A binder for this site on the intracellular proteinase inhibitor BsuPI domain-containing protein has to cover a surface made mostly of loops, where prolines and other small nonpolar side chains lie among polar backbone groups and a few charges. The problem is to bury the greasy parts without leaving the polar ones short of partners. All structures and binding outcomes here come from a structure prediction model, and none has been measured.

The target sequence is MEGSRRGWRSACAVAAASGALAVGCGGGERQDANEPAGTFKVAVTDASFPERQSIAGSSTMRVTVRNADTRTIPDIAVTITADDAEGGGGFTSRSADAGLSDPTTPLWIVDSEPRGGGTAYVSTWALGPLPAGQTRSFVWRVTPVVAGSHTLRYRVAAGLNGRARAQTPSGDDPSGVFRVMVSRTPPQATVDPKTGDVVTASP

The starting design, a helical minibinder of 79 residues, is ELSEEERLELFKERFDELRDEAEEMREEAEEEGDPKKLALVEKILDYFDEHGEAESADEFQDAVQAGKNLIEAIKRAYG

Predicted structure:
Amino acid sequence: MEGSRRGWRSACAVAAASGALAVGCGGGERQDANEPAGTFKVAVTDASFPERQSIAGSSTMRVTVRNADTRTIPDIAVTITADDAEGGGGFTSRSADAGLSDPTTPLWIVDSEPRGGGTAYVSTWALGPLPAGQTRSFVWRVTPVVAGSHTLRYRVAAGLNGRARAQTPSGDDPSGVFRVMVSRTPPQATVDPKTGDVVTASP
Amino acid sequence: ELSEEERLELFKERFDELRDEAEEMREEAEEEGDPKKLALVEKILDYFDEHGEAESADEFQDAVQAGKNLIEAIKRAYG
């Protein structure tokens, strides 16, 4: 974004009004026309997903990223892949184009995606421009449908089309691993004594 | 209050109702041509095939609630 500016205070105010927010969603075709090339520094400040889960027991995955660069990241994005899923996706994005190749072995239902973060890409979410020093959280609510040991990998990117790349401040890949055991045993059901309704036991 | 046997029968009936609902969702996914929804519903049906019998009513209650959670989750994901 800054590379396309005149570079003085008045131009910065106008550039802020250019509405880069519209880049956060799309079909994936022409979004890269404005994506500046380069490597942007990011820090993963939180990455959490329960290591033990039960089939049908929903849980939350969170990946929180901070722009550790002095430039605005054009489109902060996270890709989730699973080692044991064909087609590379254990999380099936609802927003991916139905005409694209989808994973044949889903491992979780994605109940709730990062708000406004859907893309046409399988298992990739993007939350738009991230100004210098700011933080953004990707939050999924998911429900496992396959028991067993699963390995999920997350990778942070600064854009959807490979021109804007991300690195940690130390120059490493901003990525990580979740190792999850999904028990075949369903969560314990609890009955509300006032209503008789079944409620999920707390983890 | 229901006996163990009566609870088992109740939960079996509820389990079968949930399985029938999942079968309807499979038919819908096939008609819509939605391969993502279809793949998820087929995993849900595998769950129903695997958990259709239990030794105790408490275990079956857990399995019924999990089945309901799966159906509700896919409805949230796909409508």

Each variant is made from the best design so far, the incumbent, and compared with it. Edits always refer to binder residues.

## Variant 1: I74Y

Ile74, on binder helix 3, only grazes the target's Ile109. With I74Y, the design is expected to be a stronger binder, and it becomes the incumbent.

Tyrosine touches Ile109 just as lightly, so that contact does not explain the gain. Elsewhere, binder Leu70 picks up target Val145, while binder Lys36 loses hydrogen bonds to the target backbone at Ser93 and Arg94.

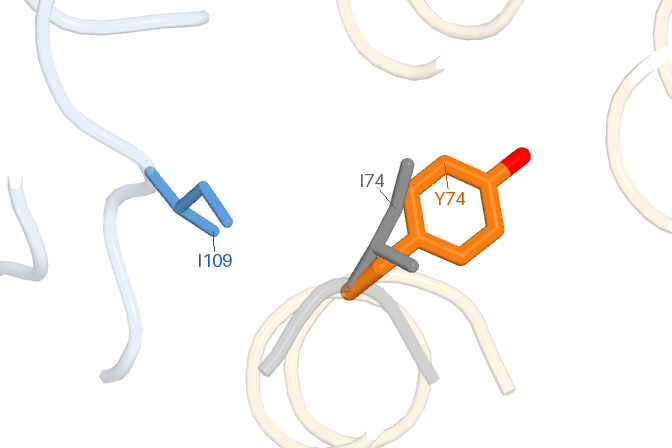
I74Y beside target Ile109, with the old side chain gray, the new one orange and the target blue. In every panel, a dashed line is a polar contact in that particular model; the description keeps to bonds found in a majority of the models.

## Variant 2: L70Y

L70Y enlarges a helix 3 leucine that rests against the target's Ala56 and Val145. The modelled interaction gets much weaker, and Leu70 stays.

No reliable bound arrangement emerges, so there are no new contacts to read. Possibly the ring is too large for the space leucine fills.

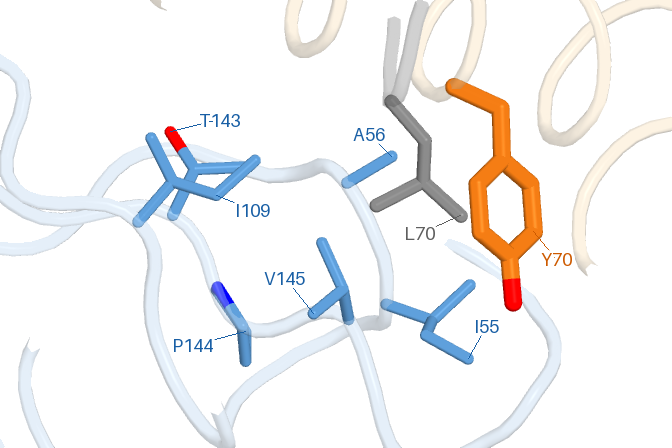
L70Y with target Ile55, Ala56, Ile109 and Thr143 to Val145.

## Variant 3: Y47L/D62S

Y47L/D62S changes two helices at once. Tyr47 on helix 2 lies against target Ile55, while Asp62 on helix 3 contacts target Gln188 and hydrogen bonds to the backbone of Ala189. The pair is predicted to be very harmful and is dropped.

Leu47 hardly reaches Ile55, and Ser62 sits against target Pro186 without the hydrogen bond. Binder His51 also loses its bond to the backbone of target Arg184. Either edit, or both, could be responsible.

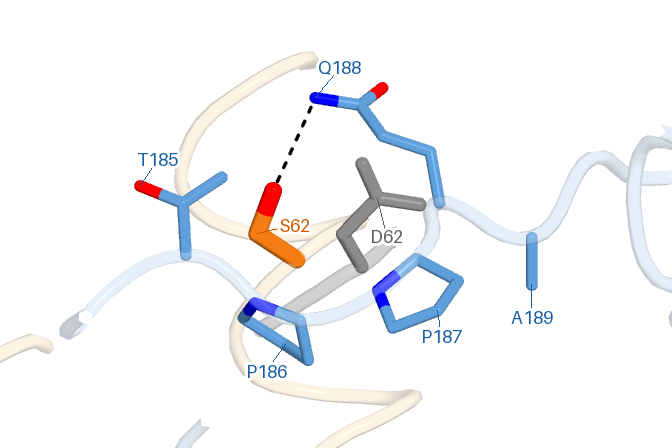
D62S with the target stretch from Thr185 to Ala189.

## Variant 4: A66W

Ala66 on helix 3 sits against target Pro186, and A66W replaces its methyl with a large aromatic side chain. This variant is expected to be a far weaker binder, so alanine remains.

Trp66 touches the target's Ala56 and Pro187 as well as Pro186. More contact need not mean a better fit: the ring may crowd a place where the helix has to approach closely.

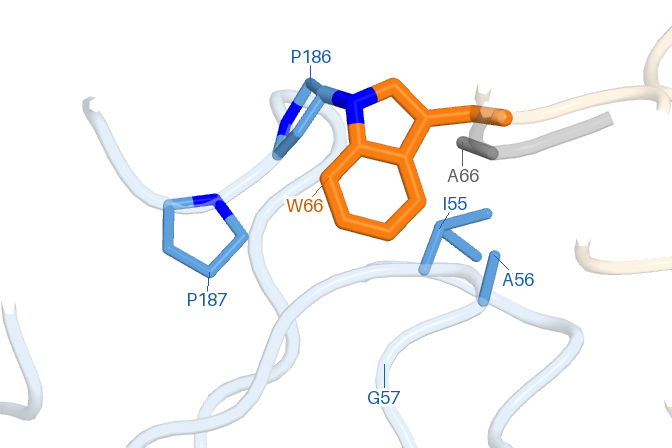
A66W among target Ile55, Ala56, Gly57, Pro186 and Pro187.

## Variant 5: D62V

D62V puts a branched nonpolar group in place of the aspartate that meets target Gln188 and bonds to the Ala189 backbone. The modelled interaction weakens sharply, and the incumbent stands.

Val62 only brushes target Pro186 and Pro187, and binder Gln65 comes away from target Ala189 and Val198. Valine's side chain cannot hydrogen bond, which probably costs the binder its hold on this loop.

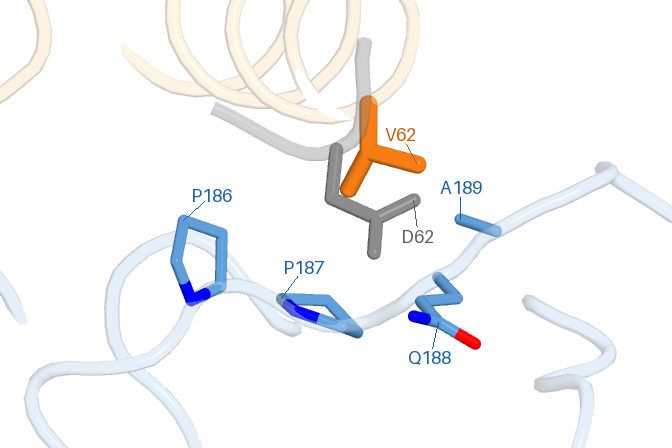
D62V beside target Pro186, Pro187, Gln188 and Ala189.

## Variant 6: E50W

In the incumbent, Glu50 on helix 2 makes only glancing contact with target Arg184. E50W is predicted to be harmless but no real help, and is not kept.

Trp50 lies against Arg184, as binder His51 now does too. Aromatic rings and carboxylates are both reasonable partners for arginine, so this may be an even trade.

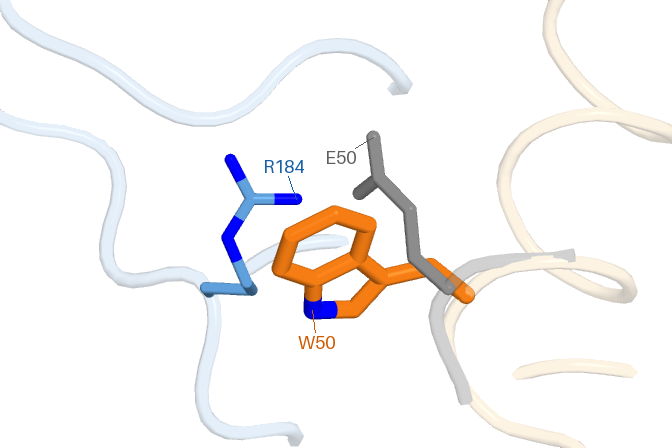
E50W next to target Arg184.

## Variant 7: D34E/A73V

D34E/A73V lengthens a loop aspartate with no consistent target contact and enlarges a helix 3 alanine that touches target Ile109 and Thr143. Predicted binding is about the same, and neither edit is carried forward.

Glu34 grazes target Ala96, and Val73 adds target Ala56 to its contacts. The binder shifts, gaining some hydrogen bonds while helix 2 loses contacts with target Pro106 and Val145. The gains and losses plausibly cancel.

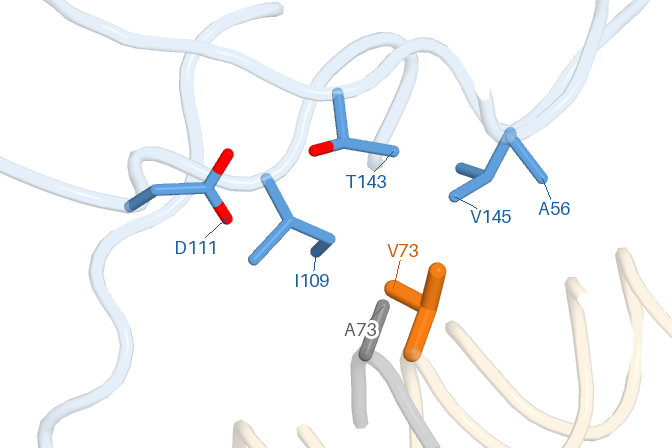
A73V with target Ala56, Ile109, Asp111, Thr143 and Val145.

## Variant 8: K36Q/D62S

K36Q/D62S replaces two charged residues with neutral polar ones. Lys36 on helix 2 lies against target Thr92 and Asp102, and Asp62 holds target Gln188 and the Ala189 backbone. The modelled interaction gets stronger, and both edits enter the incumbent.

Gln36 contacts target Thr92 and Pro103 and hydrogen bonds to the Thr104 backbone. Ser62 bonds to the Ala189 backbone, now joined by binder Gln61. Better pairing with loop backbones is a likely reason, though neither edit can be credited alone. Since serine is acceptable here, suspicion in variant 3 moves toward Y47L.

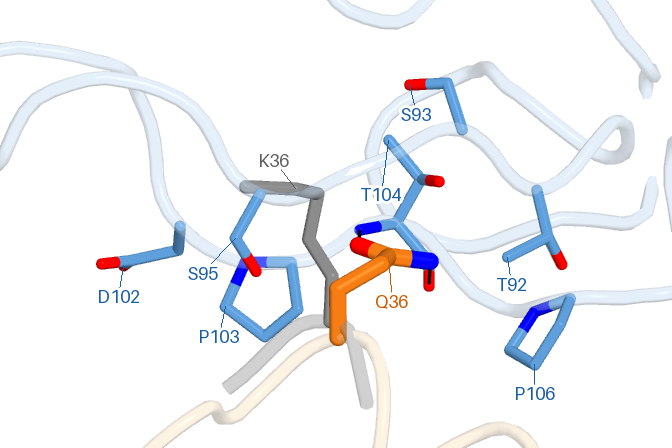
K36Q with nearby target residues, including Thr92, Asp102, Pro103 and Thr104.

## Variant 9: A39R

A39R introduces a long, charged side chain where a helix 2 alanine meets target Pro106. The edit is predicted to be harmful and is discarded.

Arg39 keeps that contact and reaches target Pro103, bonding to its backbone. However, binder Pro35 loses Pro103, and binder Gln36 loses its bond to the target's Thr104 backbone. Arginine seems to make its contacts at its neighbours' expense.

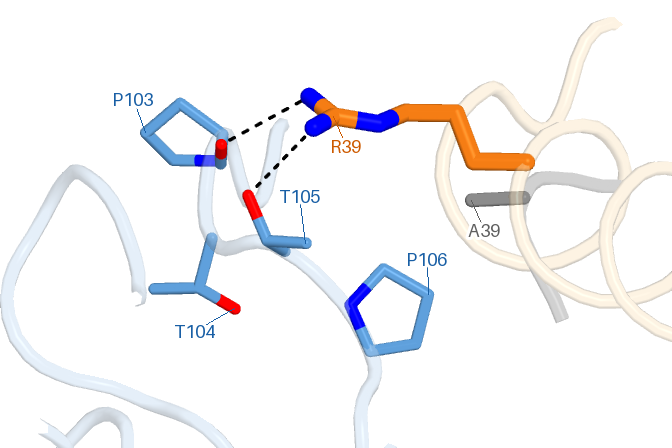
A39R beside the target loop from Pro103 to Pro106.

## Variant 10: N69G

Asn69 on helix 3 hydrogen bonds to the backbone of target Ala56, and N69G removes its side chain. The result is expected to be a weaker binder, so Asn69 is retained.

Gly69 scarcely touches Ala56, and binder His51 and Gln61 also lose bonds to the target backbone. Both the missing hydrogen bonds and glycine's tendency to loosen helices could contribute.

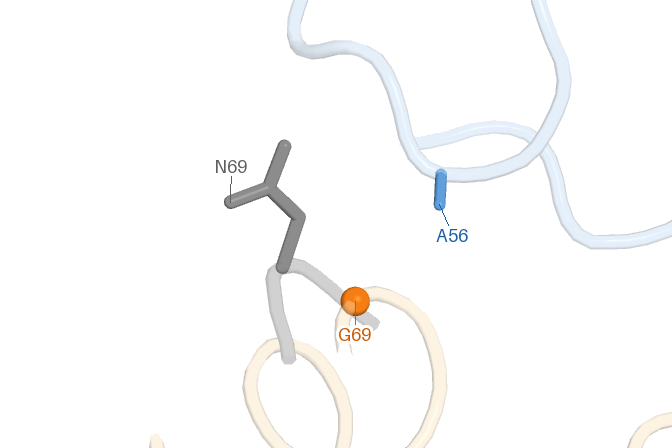
N69G next to target Ala56.

## Variant 11: Q65W

Q65W replaces a helix 3 glutamine that leans on target Ala189 and Val198. The modelled interaction is essentially unchanged, and so the incumbent stays.

Trp65 keeps both contacts and adds target Ala56 and Pro187, while binder His51 loses target Pro186. There appears to be room for bulk here, unlike at position 66, but little reward for it.

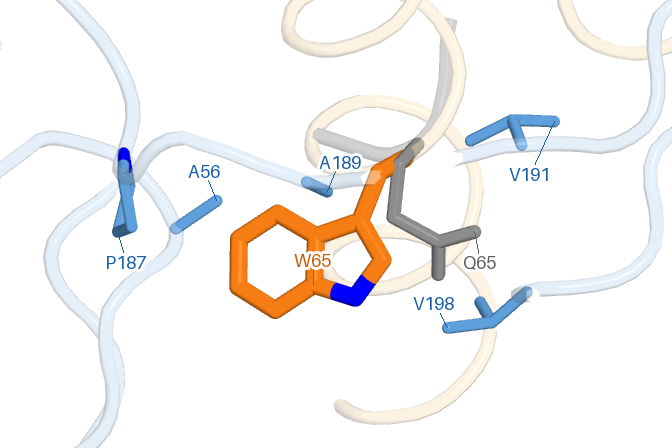
Q65W among target Ala56, Pro187, Ala189, Val191 and Val198.

## Variant 12: L2Y

Leu2, near the binder's N terminus, touches target Pro193 and Lys194. L2Y is predicted to be neutral and is left behind.

Tyr2 meets the same residues, which suggests that this outlying contact accepts an aliphatic or an aromatic side chain.

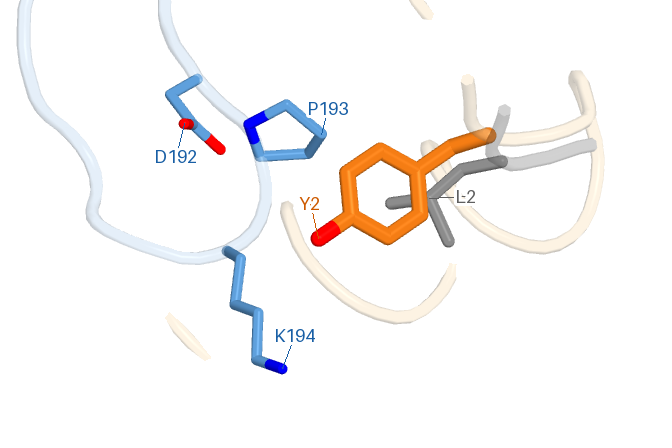
L2Y with target Asp192, Pro193 and Lys194.

## Variant 13: L40T

L40T puts a smaller, partly polar residue on helix 2, where leucine contacts target Thr92, Pro106 and Ile109. The edit is predicted to be helpful, and this variant takes over as incumbent.

Thr40 keeps the same partners. Binder Lys43 now settles against target Pro106, and binder Arg76 against target Asp111. The shorter side chain may let the surrounding residues seat more closely.

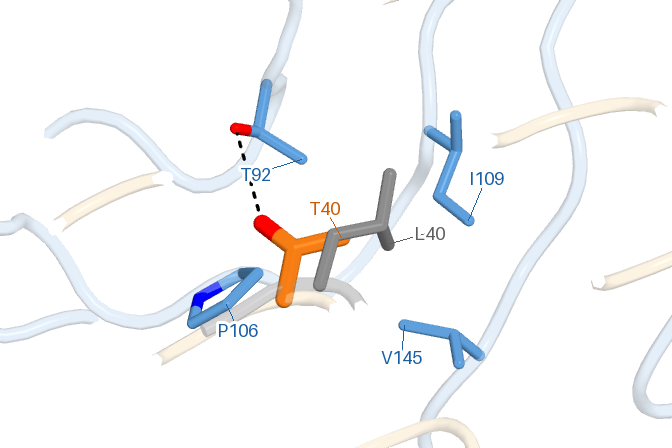
L40T with target Thr92, Pro106, Ile109 and Val145.

## Variant 14: L70Y

L70Y comes up again, now alongside Gln36, Thr40 and Ser62, with Leu70 still resting on target Ala56 and Val145. The variant is expected to be a much weaker binder and is set aside.

This time Tyr70 can be seen bonding to the target backbone at Ala56 and Pro144. Yet binder Gln36, Thr40 and His51 lose contacts with target Pro103, Pro106 and Arg184, respectively. Fitting the ring probably disturbs the wider interface, which would also account for variant 2.

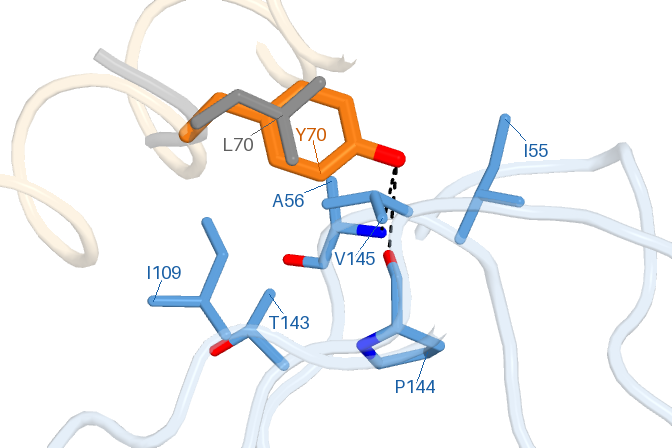
L70Y amid target Ile55, Ala56, Ile109, Thr143, Pro144 and Val145.

## Variant 15: I44A

I44A trims a helix 2 isoleucine that lies against target Ile109. The modelled interaction gets weaker, and Ile44 stays.

Ala44 has no lasting contact with the target, and binder Gln36 trades its bonds to target Thr104 for one to the Ser93 backbone. Alanine is likely too short to cover this hydrophobic patch.

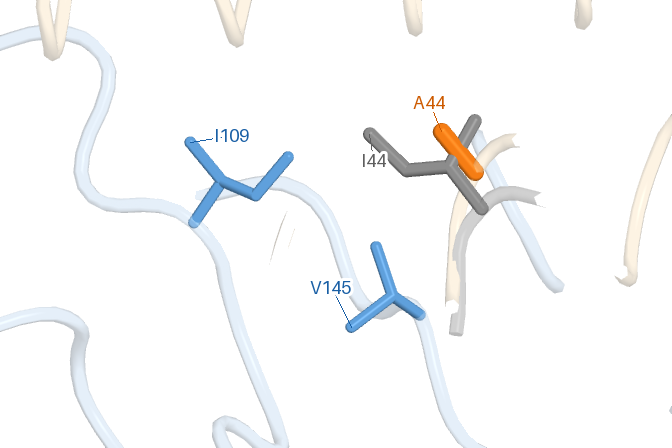
I44A beside target Ile109 and Val145.

## Variant 16: R7T/Y47F

R7T/Y47F shortens a helix 1 arginine with no regular target partner and removes the hydroxyl from the tyrosine on target Ile55. Together the edits are predicted to be harmless, without enough benefit to be adopted.

Thr7 touches target Pro193, and Phe47 stays on Ile55. Given leucine's poor reach in variant 3, the ring seems to matter more than the hydroxyl.

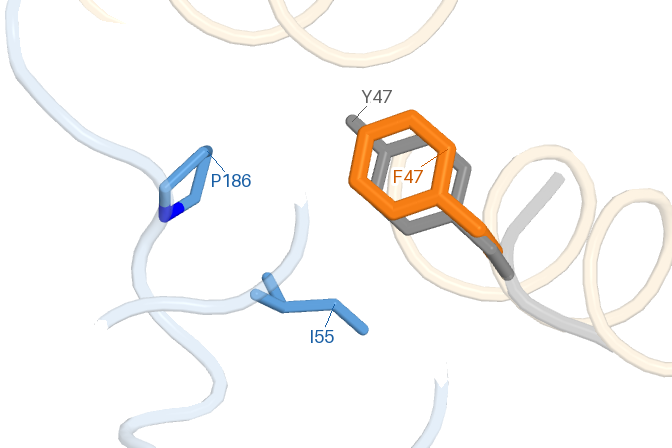
Y47F with target Ile55 and Pro186.

## Variant 17: Y78F

Tyr78, at the end of helix 3, hydrogen bonds to target Thr92, lies along Ser93 and Arg94, and bonds to Arg94 through its own backbone. Y78F leaves the modelled interaction about level, and tyrosine is kept.

Phe78 loses the Thr92 bond but rests against Thr92 and Arg94, with the backbone bond intact. The hydroxyl apparently adds little.

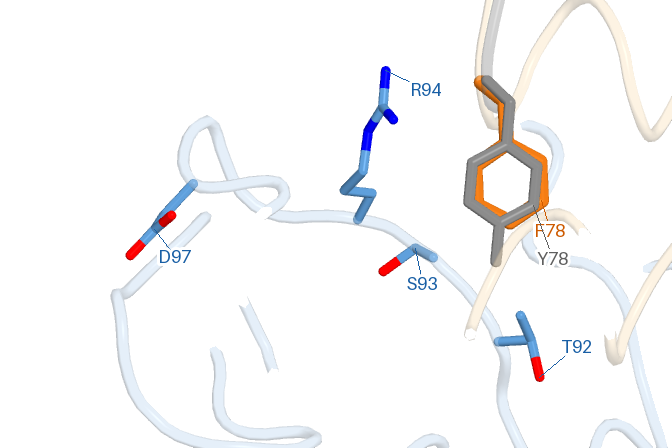
Y78F with target Thr92, Ser93, Arg94 and Asp97.

## Variant 18: A66P

A66P swaps the helix 3 alanine facing target Pro186 for proline. A weaker binder is expected, and the incumbent is unchanged.

Pro66 still touches Pro186, but binder His51 and Ser62 lose their bonds to the target backbone at Arg184 and Ala189. Proline lacks the amide hydrogen a helix uses, so a local distortion is a reasonable guess.

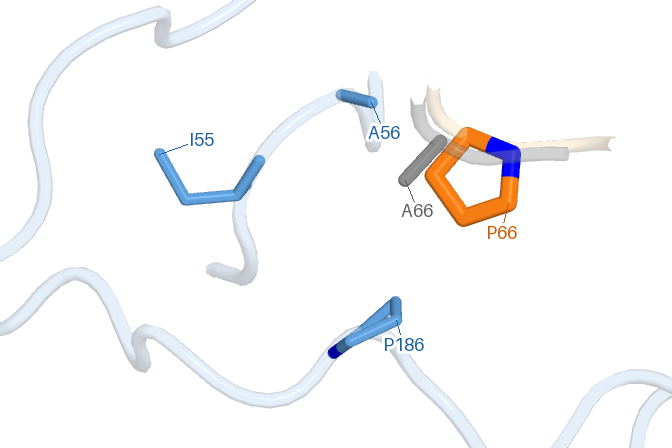
A66P beside target Ile55, Ala56 and Pro186.

## The best design and what the target wants

The best design is variant 13, which carries K36Q/L40T/D62S/I74Y and is expected to be a far stronger binder than the starting design.

Its sequence is ELSEEERLELFKERFDELRDEAEEMREEAEEEGDPQKLATVEKILDYFDEHGEAESADEFQSAVQAGKNLIEAYKRAYG

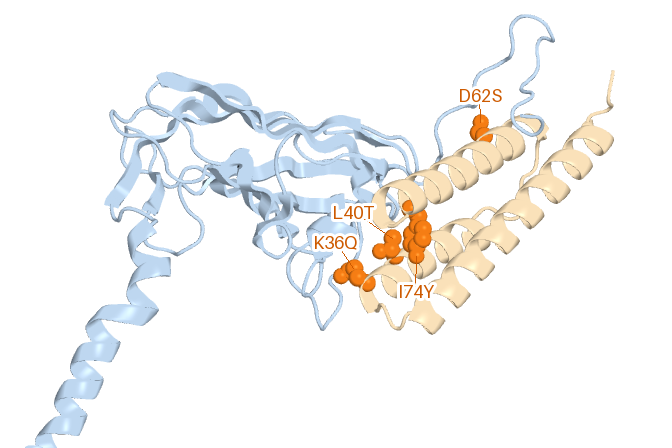
The whole final complex, with the target pale blue, the binder pale orange and the side chains changed by K36Q/L40T/D62S/I74Y as orange spheres.

The predictions favor closely sized side chains on helices 2 and 3 over the target's nonpolar surface. That means binder Leu70 on target Ala56 and Val145, Ile44 on target Ile109, a compact Thr40 by target Pro106, and probably an aromatic ring at position 47 on target Ile55. Alanine suits binder positions 39 and 66, which face target prolines. Tyrosine is favored over isoleucine at 74, for reasons the contacts leave unclear.

Around this core, they favor polar side chains that pair with loop backbones: binder Gln36 with target Thr104, Ser62 with target Ala189, and Asn69 with target Ala56, although the first two improved the prediction only as a pair. Binder positions 2, 50, 65 and 78 tolerate the aromatic replacements tried, without clear gain.

The changes to avoid, by these predictions, are tyrosine at 70, tryptophan or proline at 66, arginine at 39, valine at 62, and cutting back the side chains at 44 or 69. An added contact is worth little here if the rest of the interface has to give way for it.